A tyrosine sits on a loop just ahead of a helix in the target, a CinA C-terminal domain-containing protein, and the starting nanobody closed around it from several sides. The binding effects described here are plausible, but they and the structures behind them were computed, never measured.

Target sequence: MELETKILSKDIQQYLYDIKCTVATAESCTGGRIATAIIAVPGASDYFKGGVVSYTNEVKENLLHVSHETLEQETAVSEAVAKQMVVGACETLHTDYAIAATGCAGPSGGTPDIPVGTIWLACGNADDVHTLKLEADYGRDINLAVATNRALRLFIDYLKEKHPHEQAEN

Starting nanobody: QVQLQESGGGLVQPGGSLRLSCAASGSISSFFVFGWYRQAPGKQRELVAAILGDVIMNYADSVKGRFTISRDNAKNTVYLQMNSLKPEDTAVYYCTAEPRTDPPLYWGQGTQVTVSS

Modelled complex:
């Protein structure tokens, strides 16, 4: 795991300690890499409740309550599915927040409409979900490492937006 | 704004070597991913090689074992070492950089590589 990703995970830990909130993960293409990055920082059990690796549509539906209709209409590689994965993870794991990733990391499986490298990231909860679409294709291993890093950055930026007083007072 | 400037292209015989350089106007430690793309006449631009930090490298199948991407933070430069060159490697080669903070993906102007007898 590259150094910046570990630094982001440490920053997330300090933020979650300060605001006394919990987080879960909902991962498809990243396969648990976001969870791995979170637990790489000692003490993560204080705020990280766990995650679901929803690698199939059936698991997205059954464990994360992703709508069957949404999966049929928009596919798993969509903003709508990423948002539902966040909300579902918060509900199923009973956390204040969740971080989700779903996409096509490659080397195959892309279409003209959803090319290889297309990865939707999301974080937040039922009240507000932020998303980010990754579109660059650097090859599977780099795409997944970038997705992990950007998911953590999306979440730390989300926390700073929602809790600016905690950051400013410290 | 960051500017990327490629150099080291040119004409080379089949089986020869070239080393492409990409100099950045800002510190390359400010970037998360560097890439080399190429575009041959009448073809779409394709990824040749990418490097994340100093840790992960990826190569197109057509160049594996022949090309090596590297970075030198002290010289603020990214390299593409191209060995055992073939006529099908003829293209304009572009350097790209993705910053650690918000976008955009930066592109150089390109350097021509021609592999011909």
């Amino acid at each position: 795991m590259e150094l910046e990703t570990k630094i982001l995970s440490k920053d997330i830990q300090q933020y979650l300690y300060d605001i006394k909130c919990t987080v879960a993960t909902a991962e498809s293409c990243t396969g648990g890499r976001i969870a791995t990055a979170i637990i790489a920082v000692p003490g993560a059990s204080d705020y990280f409740k766990g995650g679901v690796v929803s690698y199939t549509n059936e698991v997205k539906e059954n464990l994360l309550h992703v709508s069957h209709e949404t999966l049929e209409q928009e596919t798993a590689v969509s903003e709508a599915v990423a948002k539902q994965m966040v909300v579902g993870a918060c509900e199923t794991l009973h956390t204040d927040y969740a971080i989700a990733a779903t996409g096509c990391a490659g080397p195959s499986g892309g279409t003209p409409d959803i090319p290889v490298g297309t990865i939707w990231l999301a974080c937040g909860n039922a009240d507000d979900v932020h998303t980010l679409k990754l579109e660059a294709d650097y090859g599977r291993d780099i795409n997944l490492a970038v997705a992990t890093n950007r998911a953590l950055r999306l979440f730390i930026d989300y926390l700073k937006e929602k809790h600016p007083h905690e950051q400013a007072e410290n | 704004q960051v500017q990327l400037q490629e150099s080291g292209g040119g004409l080379v015989q089949p089986g020869g070597s070239l080393r492409l350089s990409c100099a950045a106007s800002g510190s390359i430690s400010s970037f998360f991913v560097f890439g080399w793309y190429r575009q041959a006449p009448g073809k779409q631009r394709e990824l040749v090689a990418a490097i994340l930090g100093d840790v992960i490298m990826n190569y197109a199948d057509s160049v594996k074992g022949r090309f090596t991407i590297s970075r030198d933070n002290a010289k603020n430069t990214v390299y593409l070492q191209m060995n055992s060159l073939k006529p099908e490697d003829t293209a304009v080669y572009y350097c790209t950089a993705e910053p650690r903070t918000d976008p955009p993906l930066y592109w150089g102007q390109g350097t021509q590589v021609t592999v011909s007898s």

Residues are numbered sequentially along each chain, not by an antibody scheme. That tyrosine, target Tyr138, was flanked by binder Val33, Leu47, Ala50, Asn58 and Glu98. Binder CDR2 also covered Ile142 on the target's helix, while CDR3 reached Glu4 and Arg150. Each variant was built on the baseline, the best design so far. Substituted residues always belong to the binder, and the residues they touch belong to the target.

The first variant had valine in place of both Ile51 and Ile56 in CDR2. Ile51 had only grazed Ile142, whereas Ile56 had rested against Asp141 and Ile142. Predicted binding weakened, and the baseline stayed. Both valines kept the same partners, so the contacts alone did not explain the loss.

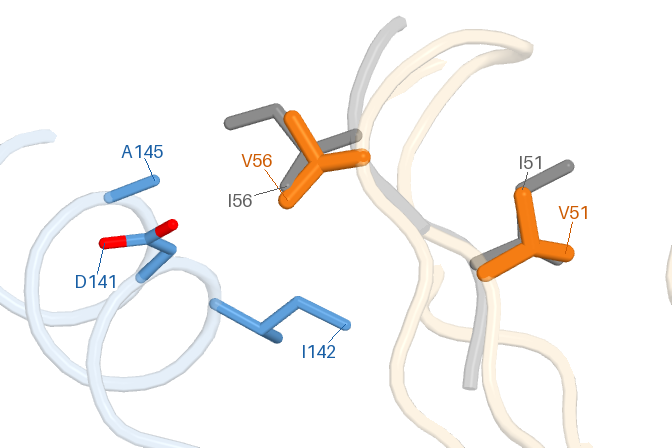
Valine at binder positions 51 and 56 near target Asp141, Ile142 and Ala145, with old side chains gray, new ones orange and target residues blue. Throughout, dashed lines are the polar contacts of just the one model drawn; the discussion ignores those that don't recur across predictions.

Next came leucine in place of Ile28 in CDR1 and arginine in place of Asp102 in CDR3, where neither old residue had a steady contact. This binder was predicted to bind more strongly and became the baseline. Leu28 stayed clear of the target, but Arg102 formed a salt bridge with Asp157. Reversing the charge near that acid may have helped, though the two substitutions were not separated.

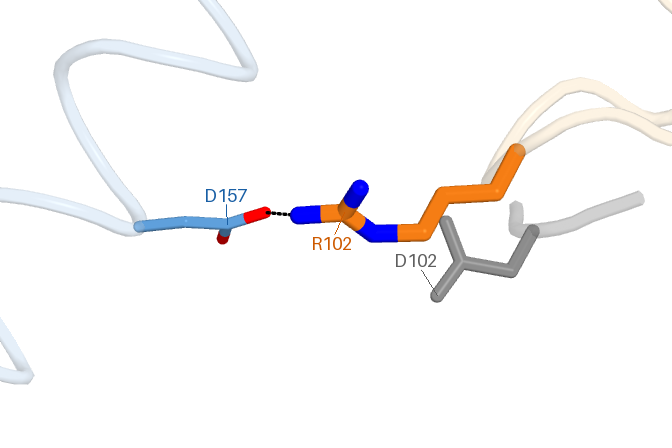
Arginine in place of Asp102, with target Asp157.

Glutamine in place of Phe32 was paired with valine in place of Asn58. The CDR1 phenylalanine had lain against Glu2, Val146 and Asn149, while the CDR2 asparagine had touched Ile142 and hydrogen-bonded to the Tyr138 backbone. With these introduced, computed affinity fell sharply. No reliable pose emerged, leaving it unclear which substitution mattered.

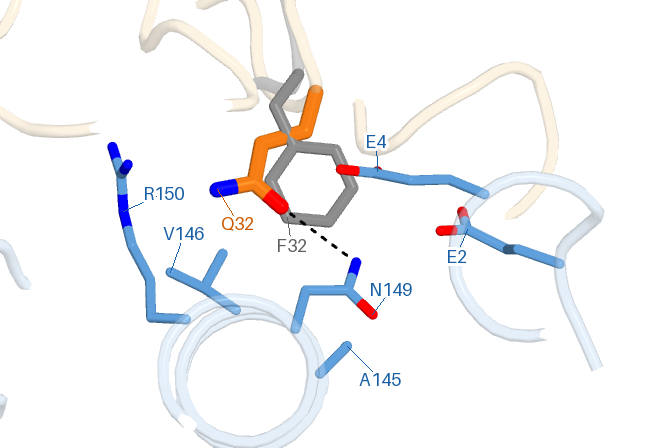
Glutamine in place of Phe32, with target Glu2, Val146, Asn149 and Arg150.

The same contacts were at stake with isoleucine in place of Phe32 and leucine in place of Asn58. Predicted binding was essentially unchanged, so neither was kept. Ile32 still met Val146 and Asn149, and Leu58 lay against Tyr138 and Gly139 without the hydrogen bond. Nonpolar contact apparently could stand in for both the ring and that bond.

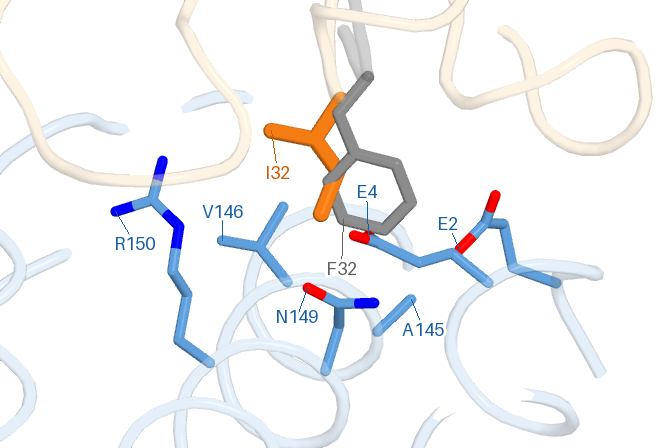
Isoleucine in place of Phe32, with target Glu2, Val146 and Asn149.

Another variant had glutamate in place of Ala50, which sat against Tyr138, and isoleucine in place of Thr101, which brushed Arg150. It was predicted to bind far more weakly and gave no dependable pose. A long, charged side chain probably fitted poorly beside the tyrosine, although Ile101 may have contributed.

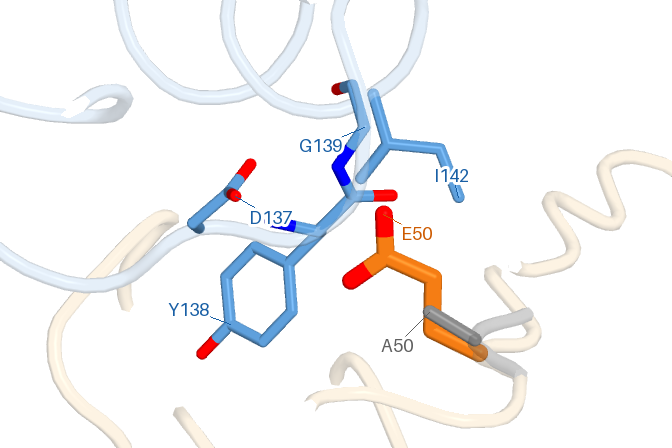
Glutamate in place of Ala50, laid onto the earlier pose, with target Asp137, Tyr138, Gly139 and Ile142.

Lysine in place of Val33, proline in place of Leu52 and threonine in place of Asn58 came together. All three old residues had touched Ile142, and Val33 and Asn58 had also engaged Tyr138. Modelled affinity dropped steeply, and the complex could not be placed with confidence. A charge in this nonpolar patch or a proline constraining CDR2 could each have been responsible.

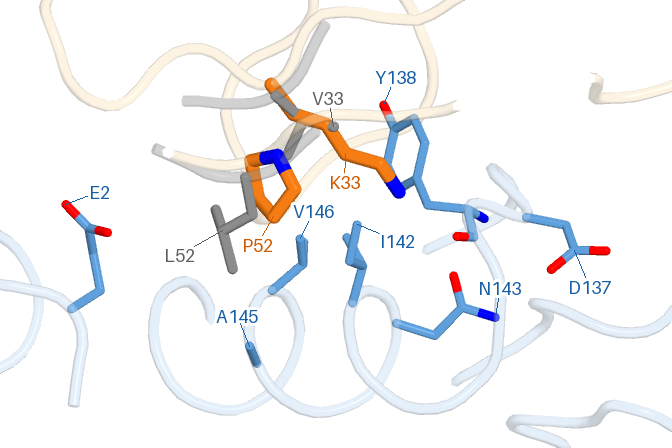
Lysine in place of Val33 and proline in place of Leu52, laid onto the earlier pose, with target Tyr138, Ile142 and Val146.

Glycine in place of Phe32, on its own, removed the side chain that met Glu2, Val146 and Asn149. Predicted binding weakened. Gly32 made no lasting contact, which suggested that this position needed a side chain able to reach the helix.

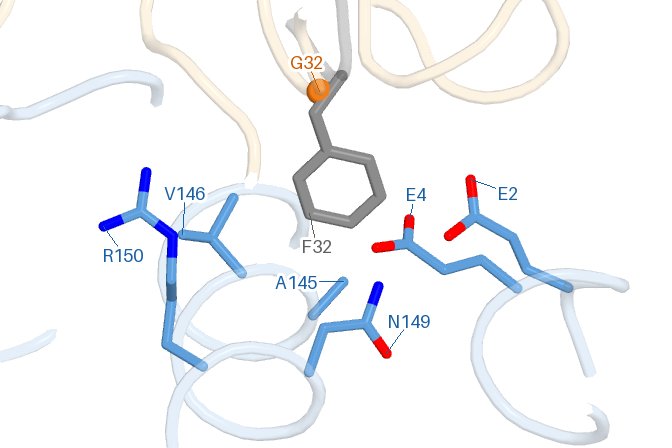
Glycine in place of Phe32, with target Glu2, Val146 and Asn149.

Alanine in place of Leu52, which touched Ile142, accompanied proline in place of Arg102, the partner of Asp157. This binder was expected to bind more weakly than the baseline. Ala52 still reached Ile142, while Pro102 exchanged the salt bridge for contact with Leu132. Less nonpolar bulk, the missing charge or a stiffer CDR3 might have accounted for it.

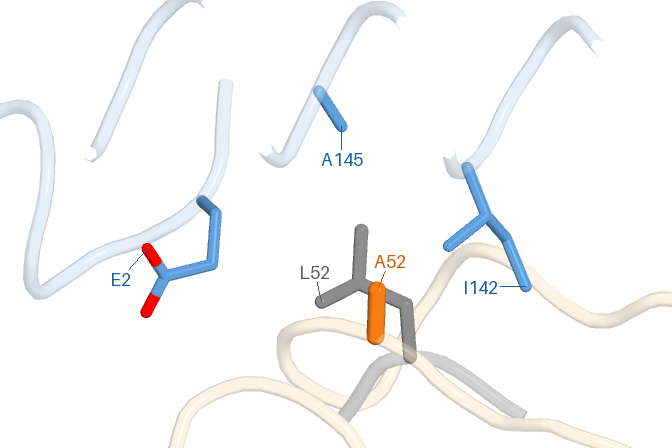
Alanine in place of Leu52, with target Glu2, Ile142 and Ala145.

Histidine in place of Asn58 and serine in place of Arg102 altered the residues bonded to the Tyr138 backbone and Asp157, respectively. Computed affinity held steady, and the baseline was retained. His58 leaned on Tyr138 and Gly139, and Ser102 had no steady partner. The Asp157 bridge therefore looked dispensable, unless histidine compensated for it.

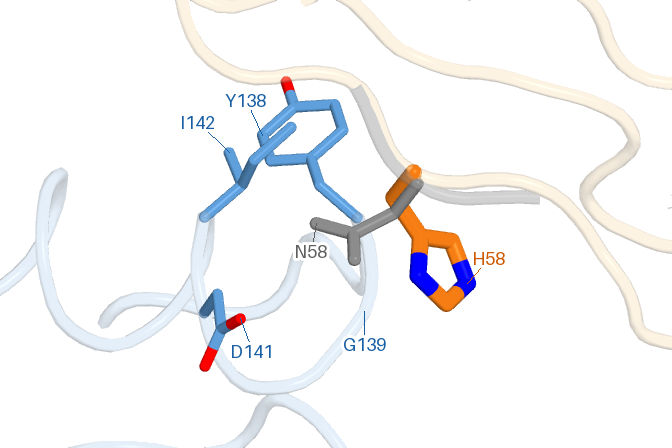
Histidine in place of Asn58, with target Tyr138, Gly139 and Ile142.

Glutamate in place of Phe32 was then tried alone, again replacing the ring beside Glu2, Val146 and Asn149. Predicted binding improved, making this the baseline. Glu32 kept contact with Val146 and formed a salt bridge with Arg150, despite lying near the like-charged Glu4. Its methylenes could cover the helix while its carboxylate reached arginine, a combination that likely suited this partly nonpolar, partly basic surface.

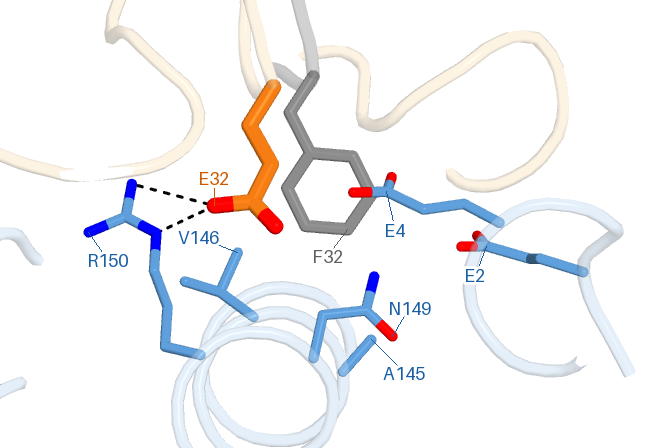
Glutamate in place of Phe32, with target Glu4, Val146, Asn149 and Arg150.

The following variant had leucine in place of Ile56, lysine in place of Arg100 and isoleucine in place of Leu105. Ile56 had touched Ile142, and Leu105 had skimmed Tyr138. Arg100 had made a salt bridge with Glu4 and a backbone hydrogen bond to Arg150. The variant was predicted to bind more strongly, and all three were carried forward.

Leu56 covered both Asp141 and Ile142, while Ile105 remained peripheral. Lys100 kept the arginine's interactions and also lay against Arg153, despite their like charges. Binder Glu32 traded its Arg150 bridge for a hydrogen bond to Asn149, and binder Leu52 gained Val146. The benefit may have been spread across these small adjustments.

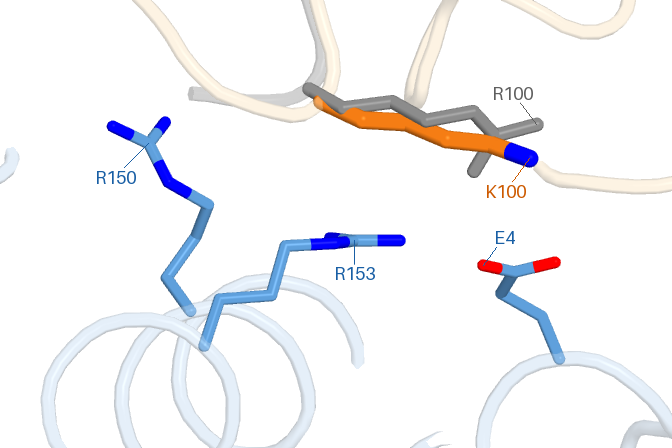
Lysine in place of Arg100, with target Glu4, Arg150 and Arg153.

Tyrosine in place of Gly53, which scarcely reached Glu2, came with valine in place of Leu56, which covered Asp141 and Ile142. Modelled affinity fell. Tyr53 reached Glu4, but Val56 lost Asp141, binder Leu52 lost Ala145 and Val146, and binder Glu32 switched its salt bridge from Arg153 to Arg150. Valine at 56 had now appeared in two weaker predictions, hinting that it was too short, though it was never tested alone.

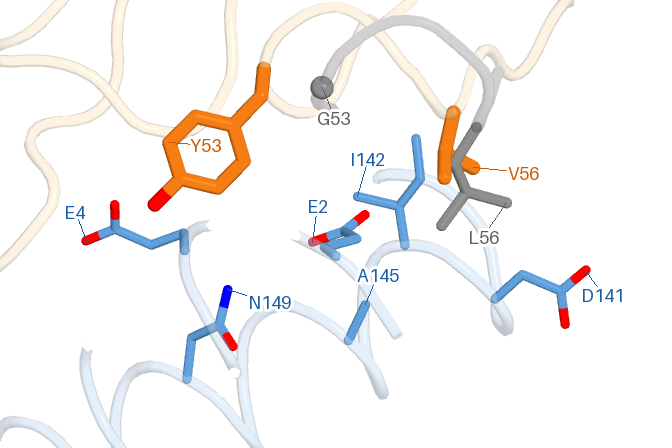
Tyrosine in place of Gly53 and valine in place of Leu56, with target Glu4, Asp141, Ile142 and Ala145.

Glutamine in place of Ala50 changed only the small residue against Tyr138. Predicted binding weakened greatly, with no trustworthy pose. Because glutamine is neutral and about as large as the glutamate tried earlier, crowding of the tyrosine was a likelier common cause than charge.

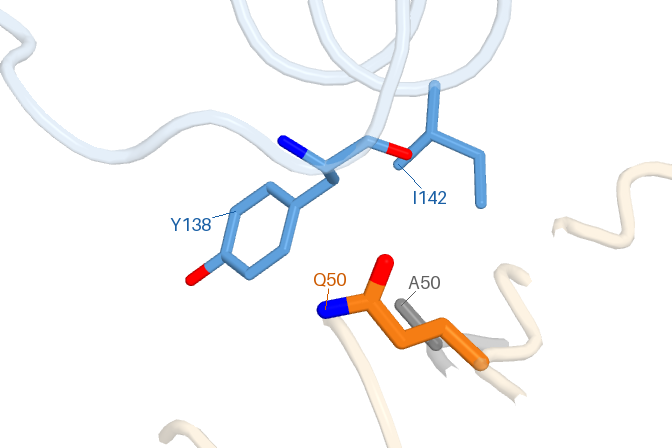
Glutamine in place of Ala50, with target Tyr138 and Ile142.

Glutamate in place of Asp54 in CDR2 and valine in place of Pro104 in CDR3 involved two residues without steady contacts. This binder was computed to bind more strongly and became the baseline. Glu54 only grazed Glu2, and Val104 stayed off the target. Elsewhere, binder Arg102 gained a backbone hydrogen bond to Arg150, Pro103 met Leu132, and Asn58 regained Ile142. The effect was probably indirect, perhaps because removing a proline let CDR3 settle differently.

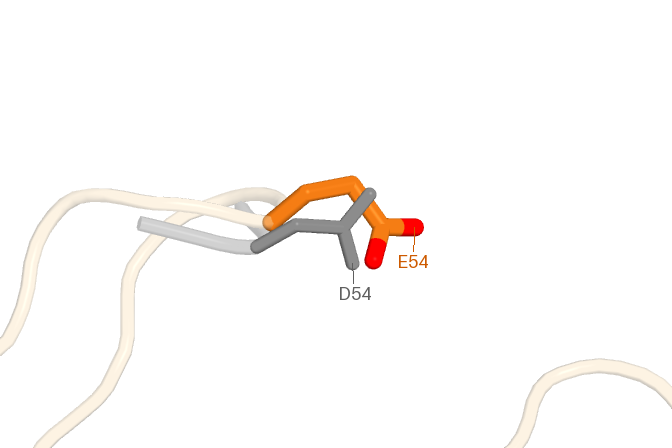
Glutamate in place of Asp54, with no target residue close enough to draw.

Alanine in place of Leu52, threonine in place of Val55 and lysine in place of Met57 reworked CDR2. Leu52 had spanned Glu2, Ile142, Ala145 and Val146, while Val55 and Met57 had lightly touched Glu2 and Ile142, respectively. Predicted affinity held steady, and none was adopted. Ala52 kept only Ile142 and Lys57 remained marginal, but Thr55 hydrogen-bonded to Glu2, possibly offsetting the lost packing.

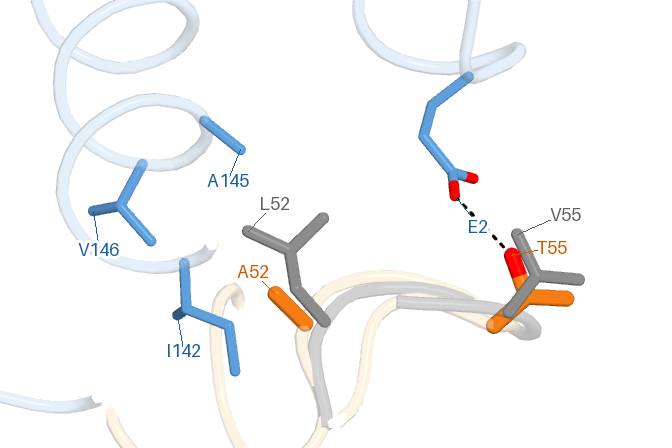
Alanine in place of Leu52 and threonine in place of Val55, with target Glu2, Ile142, Ala145 and Val146.

Serine in place of Asn58 shortened the residue that touched Ile142 and bonded to the Tyr138 backbone. Predicted binding was about the same, and asparagine stayed. Ser58 preserved both interactions, so a hydroxyl seemed to serve as well as an amide.

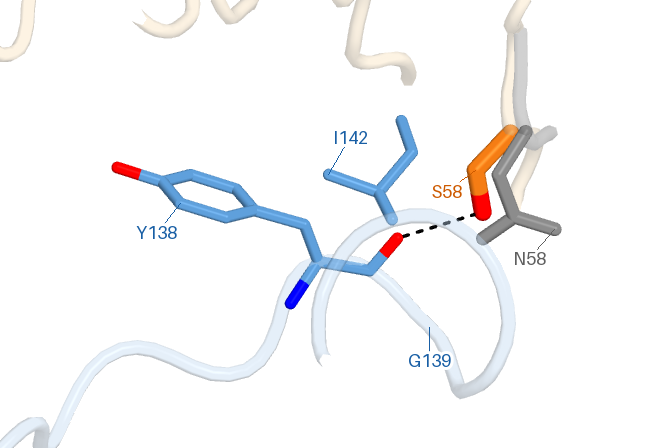
Serine in place of Asn58, with target Tyr138, Gly139 and Ile142.

Phenylalanine in place of Ile51, arginine in place of Leu52 and arginine in place of Lys100 were combined. Ile51 had brushed Ile142, Leu52 had spanned Glu2 and the helix, and Lys100 had engaged Glu4, Arg150 and Arg153. This binder was predicted to bind more weakly. Phe51 stayed marginal, and both arginines formed salt bridges with Glu2. However, position 52 lost Val146, position 100 lost its Glu4 bridge, and binder Glu32 lost its Arg153 bridge. The new ion pairs apparently did not repay those losses.

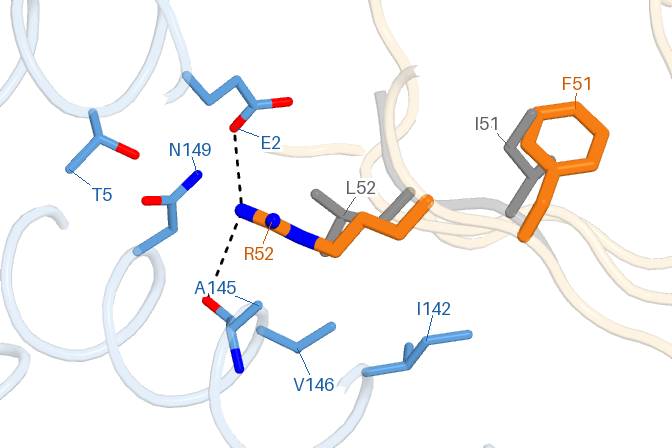
Arginine in place of Leu52 and phenylalanine in place of Ile51, with target Glu2, Ile142, Ala145 and Val146.

Valine in place of Leu52 was joined by histidine in place of Pro103. The leucine had covered Glu2, Ile142, Ala145 and Val146, and the proline had rested on Leu132, Leu134 and Arg150. Computed affinity fell. Val52 reached only Ile142. His103 kept both leucines and hydrogen-bonded to the Lys133 backbone but lost Arg150, and binder Glu98 no longer packed against Tyr138. Reduced packing in either loop could have been the cause.

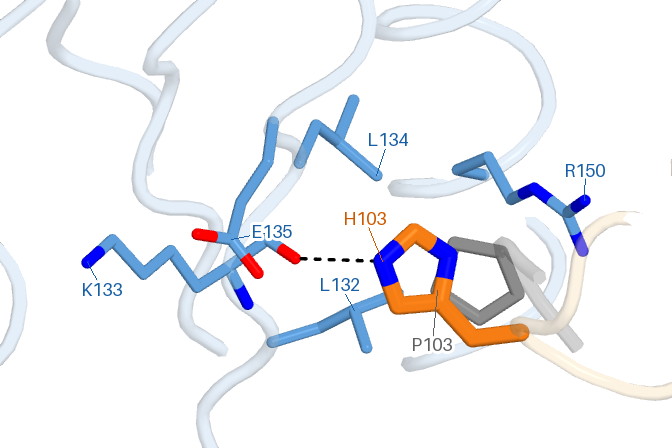
Histidine in place of Pro103, with target Leu132, Lys133, Leu134 and Arg150.

The best design overall carried Leu28, Glu32, Glu54, Leu56, Lys100, Arg102, Val104 and Ile105. It was predicted to bind far more strongly than the starting nanobody, with a confidently modelled interface.

Final nanobody: QVQLQESGGGLVQPGGSLRLSCAASGSLSSFEVFGWYRQAPGKQRELVAAILGEVLMNYADSVKGRFTISRDNAKNTVYLQMNSLKPEDTAVYYCTAEPKTRPVIYWGQGTQVTVSS

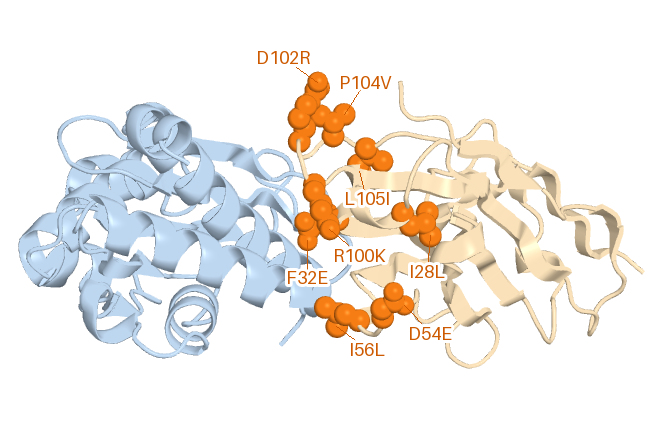
The final complex, with the target pale blue, the binder pale orange and side chains that differ from the start as orange spheres.

The predictions favored a close fit around target Tyr138, with alanine at binder position 50, nonpolar Val33 and Leu47 alongside, and Glu98 supplying a hydrogen bond. Position 58 was more permissive: asparagine or serine bonded to the tyrosine's backbone, and leucine or histidine was tolerated in combination. On the target's helix, they favored leucines at binder positions 52 and 56, together covering Asp141 to Val146.

At the charged edge, they favored glutamate at binder position 32, near target Asn149 and Arg153, and a positive side chain at 100 facing Glu4. Binder CDR3 held target Arg150 through backbone hydrogen bonds and a Glu98 salt bridge, with Pro103 resting on Leu132 and Leu134.

The clearest things to avoid were a long polar side chain at 50 and glycine at 32. Shortening 52 or 56, or putting a positive charge at 33 or 52, also looked unfavorable, though those changes were only tested alongside others.